Client: The target is a ParE-like toxin from an Algoriphagus type II ParDE toxin-antitoxin system: MAERERFKVILTRSSILRFKDEIFPYLLDNFTAKRVLEIEEELFEKVDSLEFFPYRSTREASLIDDPKEFRFLLYQASQKFELKILFYIDELEKKVYVTDFFHTLKDPSKIKSN

My starting design is a 90-residue minibinder: MEEKNPEKNKFSGDLKKVISELDEEKKSEGDLLKALKIMRDITKEEIEEYKKKAGDDAEEGSKEKRILIRLQFREELLSLLIEKIEKEMQ

Co-folded model of the target and the binder:
Amino acid sequence: MAERERFKVILTRSSILRFKDEIFPYLLDNFTAKRVLEIEEELFEKVDSLEFFPYRSTREASLIDDPKEFRFLLYQASQKFELKILFYIDELEKKVYVTDFFHTLKDPSKIKSN
Amino acid sequence: MEEKNPEKNKFSGDLKKVISELDEEKKSEGDLLKALKIMRDITKEEIEEYKKKAGDDAEEGSKEKRILIRLQFREELLSLLIEKIEKEMQ
Repeated sequence: MAERERFKVILTRSSILRFKDEIFPYLLDNFTAKRVLEIEEELFEKVDSLEFFPYRSTREASLIDDPKEFRFLLYQASQKFELKILFYIDELEKKVYVTDFFHTLKDPSKIKSN
Repeated sequence: MEEKNPEKNKFSGDLKKVISELDEEKKSEGDLLKALKIMRDITKEEIEEYKKKAGDDAEEGSKEKRILIRLQFREELLSLLIEKIEKEMQ
């Protein structure tokens, strides 16, 4: 019953481009039409969950020195497909910026932080 | 759990039902394609409804704006699925 802080959740341009350029092609190549649609829905439910208690999440180690203090949630659709939902929090304006959907088997140096 | 808007419930329930049946039936590619096209049409209608509800002034990060983005992603994903299946049928 603690006071609920509601955050506005913003998908940045880089996170949207990650979807269109990498995630959608991967889904189409690796999943049935049914699973593709389910995965999309489940991913957005995870994103929407950041409206509340976004600090429940883990700090992103590859960006530990970044002053934005990046965090992530994990979404796993299969044994071979796991995404980091990368975000940072603007406490002053009560906003969460989702900057990337990073496939965890990829090189972490390519995580989008803008 | 009580009844909600029957039209809205039927619409959402029909979409979920079509999704759940895509995997369980080995439908012809034509039947799958038809189902995906129906889903895309429904999604396009929802996009237009949410554009009207949100108006031009929808605040970045609002629930309305996020729902609109989700619907636009859904429509694009459906278009890609349809395109893939149509290509395979040729």

Where does it sit?

Consultant: Mainly with its third helix against the target's helices, where hydrophobic F24, L28, L37 and F44 lie near acidic E40 and D48. A binder loop reaches the target strand at K8 to I10. All structures and outcomes here are model predictions, untested by experiment.

Client: What do E59G and L81E do?

Consultant: Together they are computed to be strongly unfavorable. Loop position 59 loses its salt bridge to target K8. On helix 3, leucine 81 packs against target L28, A33 and L37, whereas glutamate keeps only A33, probably a poor match for that hydrophobic patch.

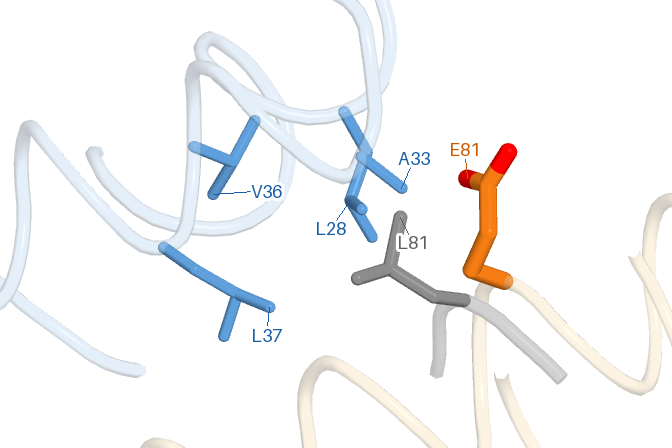
L81E beside target L28, A33 and L37, with the old side chain gray, the new orange and target residues blue. Each close-up shows one of several predicted models, with close polar atoms joined by dashes; only those that persist from model to model count as bonds in the text.

Client: And I19V with R74H?

Consultant: The pair is computed to be neutral, so the start remains the running best. On helix 1, valine keeps target L37 and trades E38 for K34. On helix 3, histidine replaces the salt bridge to target E40 with a hydrogen bond, perhaps an adequate substitute.

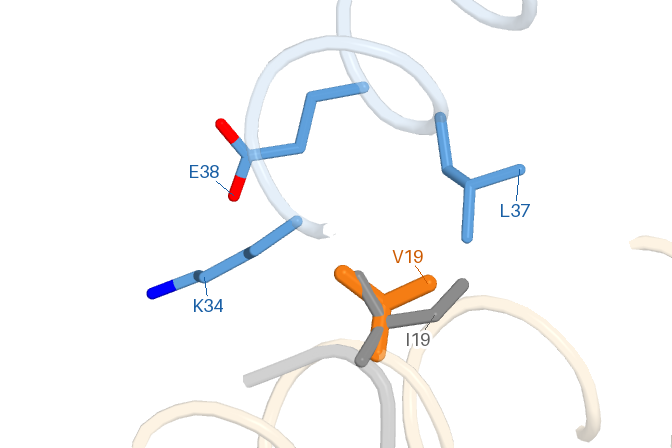
I19V near target K34, L37 and E38.

Client: What about I19F and E24D?

Consultant: This variant is computed to be favorable and becomes the running best. Phenylalanine adds target K34 to isoleucine's L37 and E38 contacts, while loop position 24 has no stable contact either way. The broader ring plausibly helps, though neither mutation appears alone.

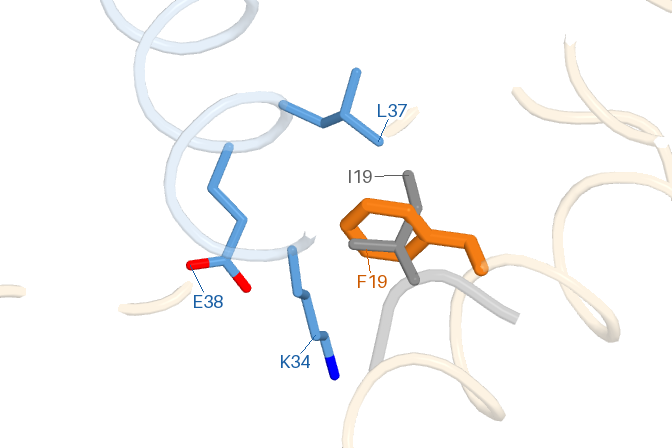
I19F with target K34, L37 and E38.

Client: D23G plus K63R?

Consultant: Their effect is computed to be neutral. Glycine gives up a loop salt bridge to target K34, suggesting it is dispensable. Either basic residue at 63, on helix 3, only grazes target D48 and E51.

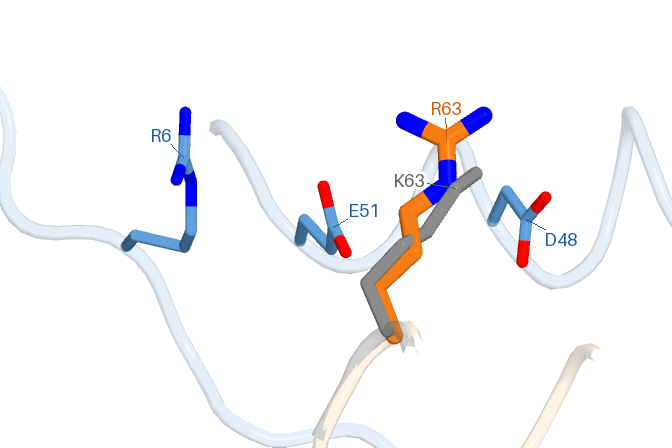
K63R near target D48 and E51.

Client: How do F11K and F73H fare?

Consultant: They are computed to be very unfavorable. Loop position 11 loses a faint contact with target E41. On helix 3, histidine 73 still meets target I16, F19, F24 and F44 but loses K20; a polar ring may suit that largely nonpolar pocket poorly.

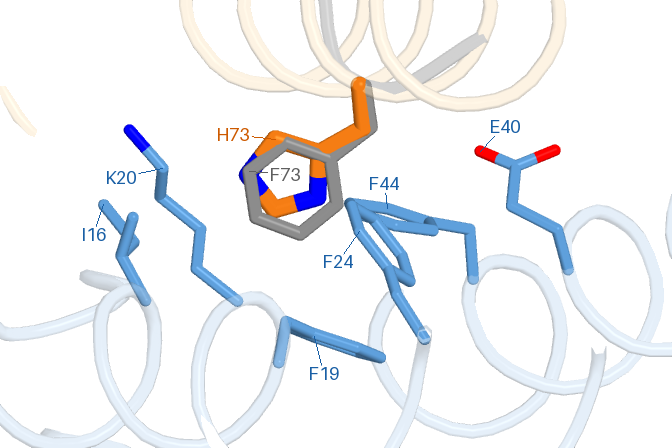
F73H among target I16, F19, F24 and F44.

Client: Take E2Y, F19Y and K84F.

Consultant: That combination is computed to be strongly unfavorable. Tyrosine 19 retains only target L37, losing K34 and E38. Phenylalanine 84, on helix 3, cannot make lysine's hydrogen bond to the target L28 backbone. Position 2 stays clear of the target.

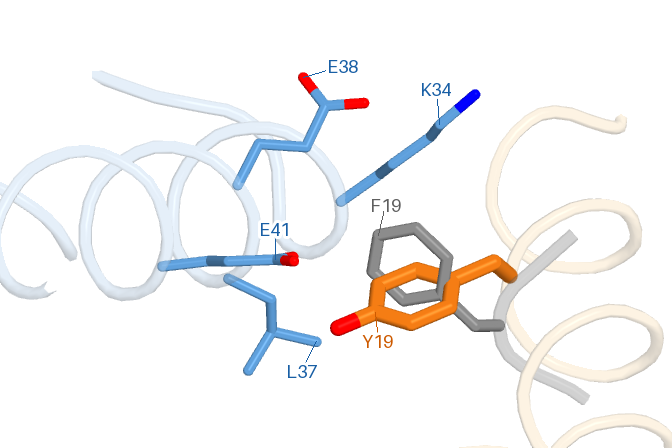
F19Y beside target K34, L37 and E38.

Client: What happens with R70F, R74M and L81V?

Consultant: The result is computed to be unfavorable. The arginines on helix 3 surrender salt bridges to target E41 and D48. Phenylalanine packs against target L11, L43, F44 and V47, and methionine against L37 and E40, apparently without compensating. Valine keeps leucine's partners, target L28 and A33.

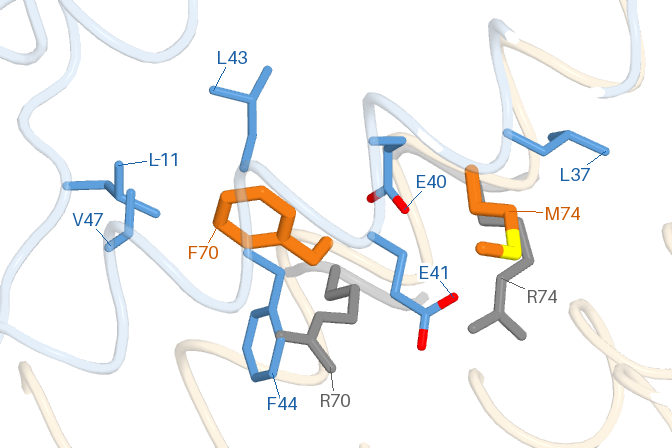
R70F and R74M around target E40, E41 and F44.

Client: F19D with E60I?

Consultant: These are computed to be unfavorable. Aspartate loses the ring's packing on target K34, L37 and E38, while loop position 60 still touches target I10. The lost hydrophobic cover is the likelier cause.

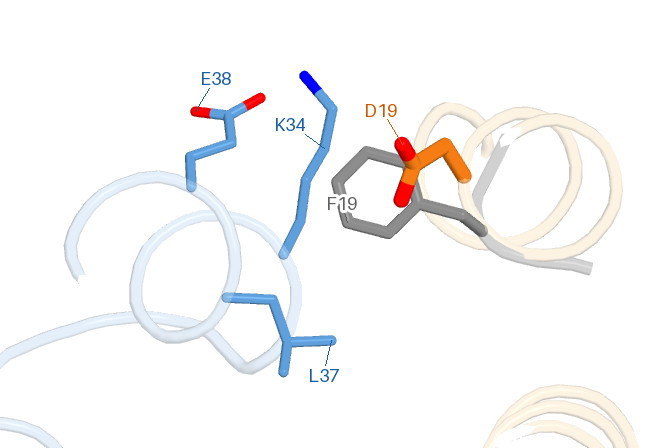
F19D with target K34, L37 and E38.

Client: And D57N, S62D and R70Q?

Consultant: Computed to be favorable, this variant is the new running best. Loop aspartate 62 forms a salt bridge with target K8, which serine only brushes. Glutamine 70 trades salt bridges to target E41 and D48 for a hydrogen bond to E40, keeping F44. Position 57 makes no lasting contact. Either new polar interaction could contribute.

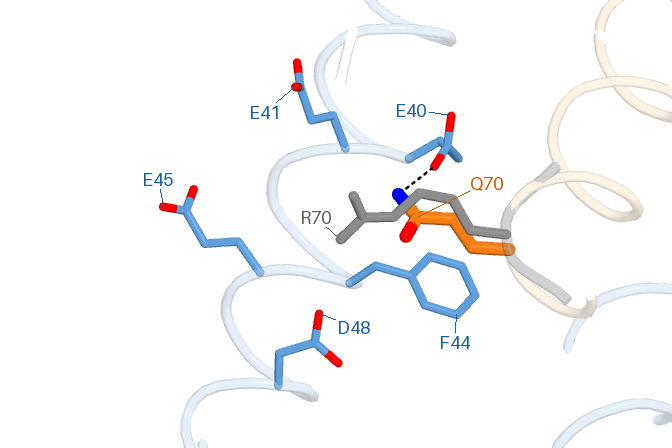
R70Q near target E40, F44 and D48.

Client: What of F11R, G61V and Q70Y?

Consultant: The set is computed to be highly unfavorable. Position 11 loses its packing on target E41, and loop position 61 its light touch on the target strand. Tyrosine 70 hydrogen-bonds to target D48 instead of E40 and reaches L11. The binder also shifts, perhaps to accommodate the added bulk.

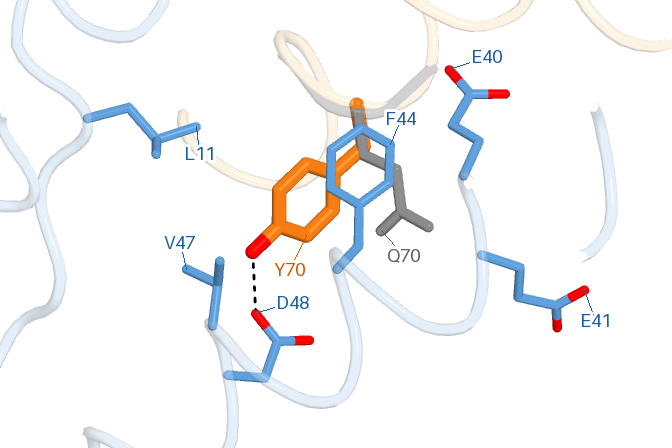
Q70Y among target L11, E40, F44 and D48.

Client: K10M and I69M?

Consultant: They are computed to be neutral. Loop position 10 loosens its contact with target E41, while methionine 69, on helix 3, packs against target L11 and I16. Extra contact need not mean a better design.

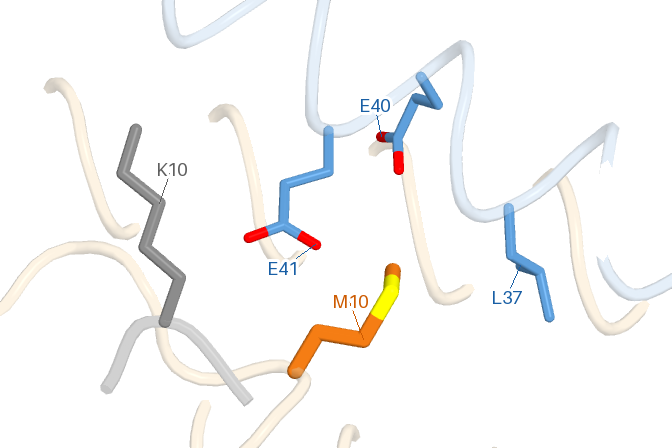
K10M near target E41, with the old binder overlaid on the new pose.

Client: How about F19Y, E60A and K63V?

Consultant: This trio is computed to be unfavorable. Tyrosine keeps the ring's contacts here and adds a hydrogen bond to target E38. However, alanine loses target I10, and valine loses slight contacts with target R6 and E51, so the cost may lie there.

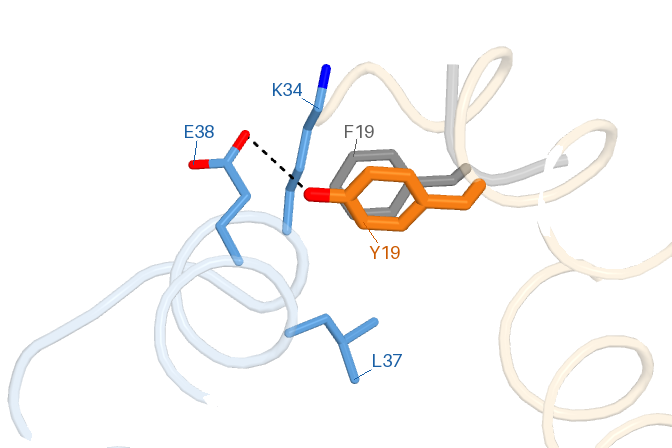
F19Y alongside target K34, L37 and E38.

Client: K10L, R74K and L80K?

Consultant: Their combined effect is computed to be unfavorable. Leucine 10 loses target E41. Lysine 74 keeps the salt bridge to target E40 but not the packing. On helix 3, lysine 80 holds target L28 but loses F24, plausibly a poor replacement for leucine on hydrophobic ground.

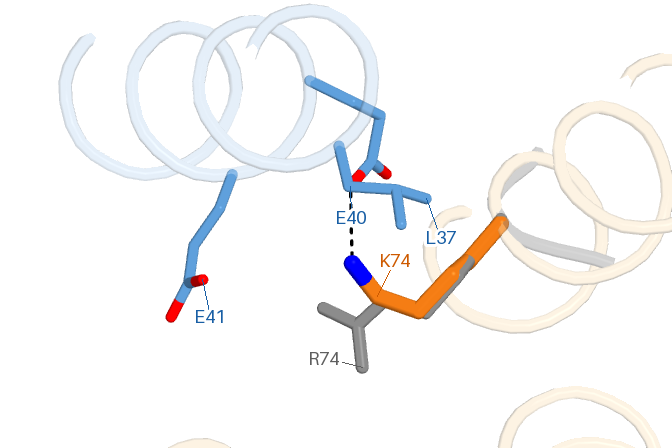
R74K near target L37, E40 and E41.

Client: Consider K10Q, E59D and R74Q.

Consultant: These are computed to be strongly unfavorable. Position 10 leaves target E41, the shorter aspartate misses target K8, and neutral glutamine only grazes target L37 and E40. With two salt bridges gone, the pose shifts.

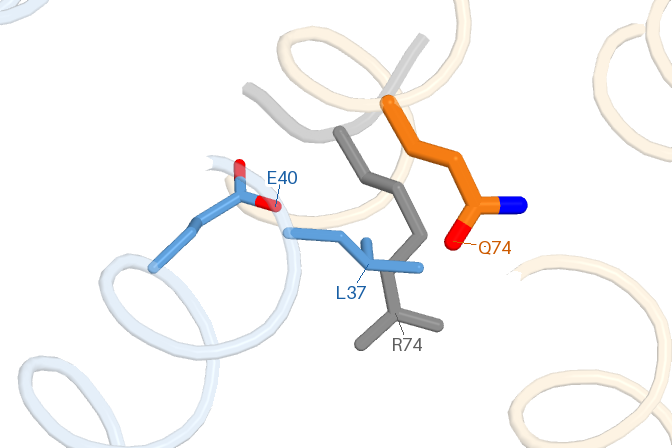
R74Q beside target L37 and E40.

Client: And E59K with R74K?

Consultant: The change is computed to be very unfavorable. The binder adopts another pose, losing both positions' salt bridges, to target K8 and E40. Lysine 74 can maintain its bridge in the earlier variant, so repulsion between lysine 59 and target K8 is a reasonable suspect.

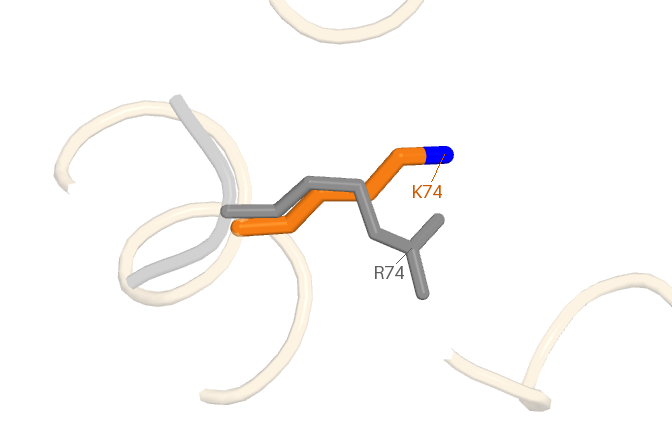
R74K with the old binder overlaid on the new pose and no target residue close enough to draw.

Client: What do K27L and F73L do?

Consultant: They are computed to be favorable, giving a new running best. Leucine 73 keeps target F19, F24 and F44 and exchanges I16 for K20, so an aromatic ring seems unnecessary. Loop position 27 has no stable contact, but nearby binder L22 and D24 gain hydrogen bonds to target K34 and A33, as binder D23 loses K34. Either mutation could be responsible.

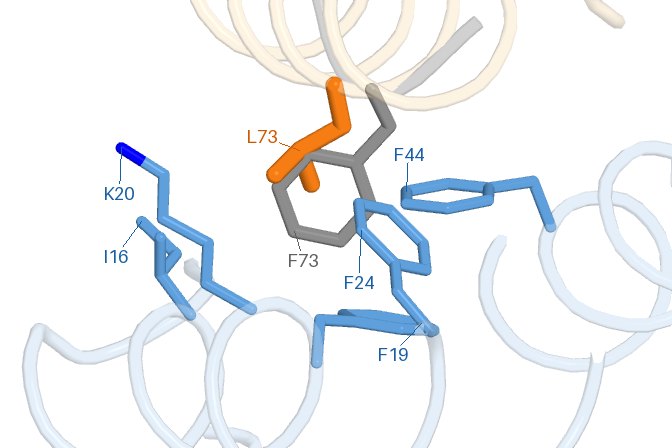
F73L among target F19, K20, F24 and F44.

Client: R74D and E76Q?

Consultant: The pair is computed to be unfavorable. Aspartate replaces salt bridges to target E40 and E41 with a negative charge beside E40, probably repelling it. Glutamine 76, on helix 3, still packs against target K20 but loses their salt bridge.

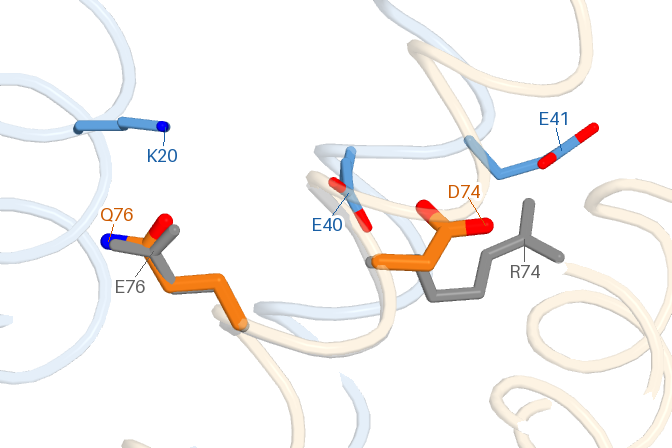
R74D and E76Q with target K20, E40 and E41.

Client: And I69Y with E76Q?

Consultant: This variant is computed to be unfavorable too. Tyrosine touches target I16, as isoleucine does, and the salt bridge to target K20 again disappears. That shared loss suggests the charge matters, though binder F19 also loses packing both times.

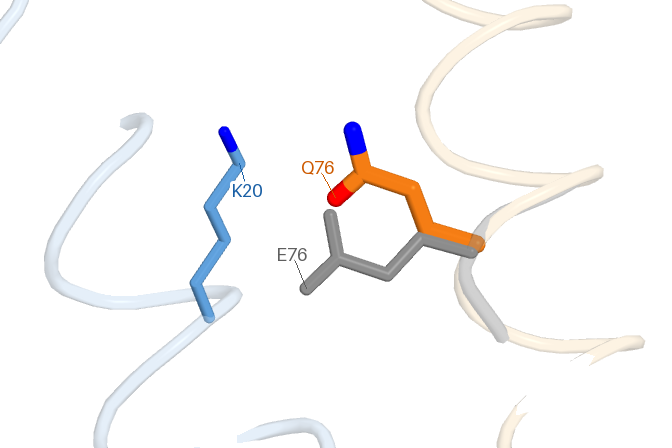
E76Q beside target K20.

Client: Which design is best overall?

Consultant: The one carrying I19F, E24D, K27L, D57N, S62D, R70Q and F73L. It is computed to be far more favorable than the start, with a confidently predicted interface: MEEKNPEKNKFSGDLKKVFSELDDEKLSEGDLLKALKIMRDITKEEIEEYKKKAGDNAEEGDKEKRILIQLQLREELLSLLIEKIEKEMQ

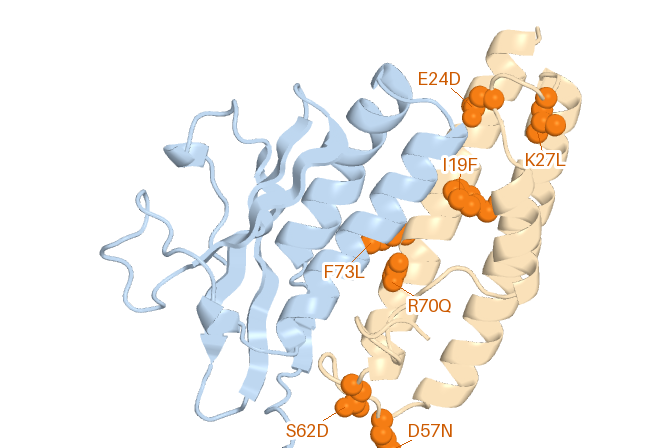
The final complex, with the target pale blue, the binder pale orange and side chains differing from the start as orange spheres.

Client: So what does this target want?

Consultant: The predictions favor a hydrophobic face on helix 3, with binder leucines 73, 77, 78, 80 and 81 covering target F19, F24, L28, L37 and F44, plus phenylalanine 19 over target K34, L37 and E38. Around it they favor complementary polar groups: binder Q70 and R74 at target E40, binder E76 at target K20, binder D62 at target K8, and binder K84 at the target L28 backbone.

They disfavor polar or charged residues at binder 19, 73, 80 and 81, aromatics at 70, an acid at 74, and replacing binder F11 or E59, although E59 has no steady final contact. Because mutations come in groups, each preference is an inference.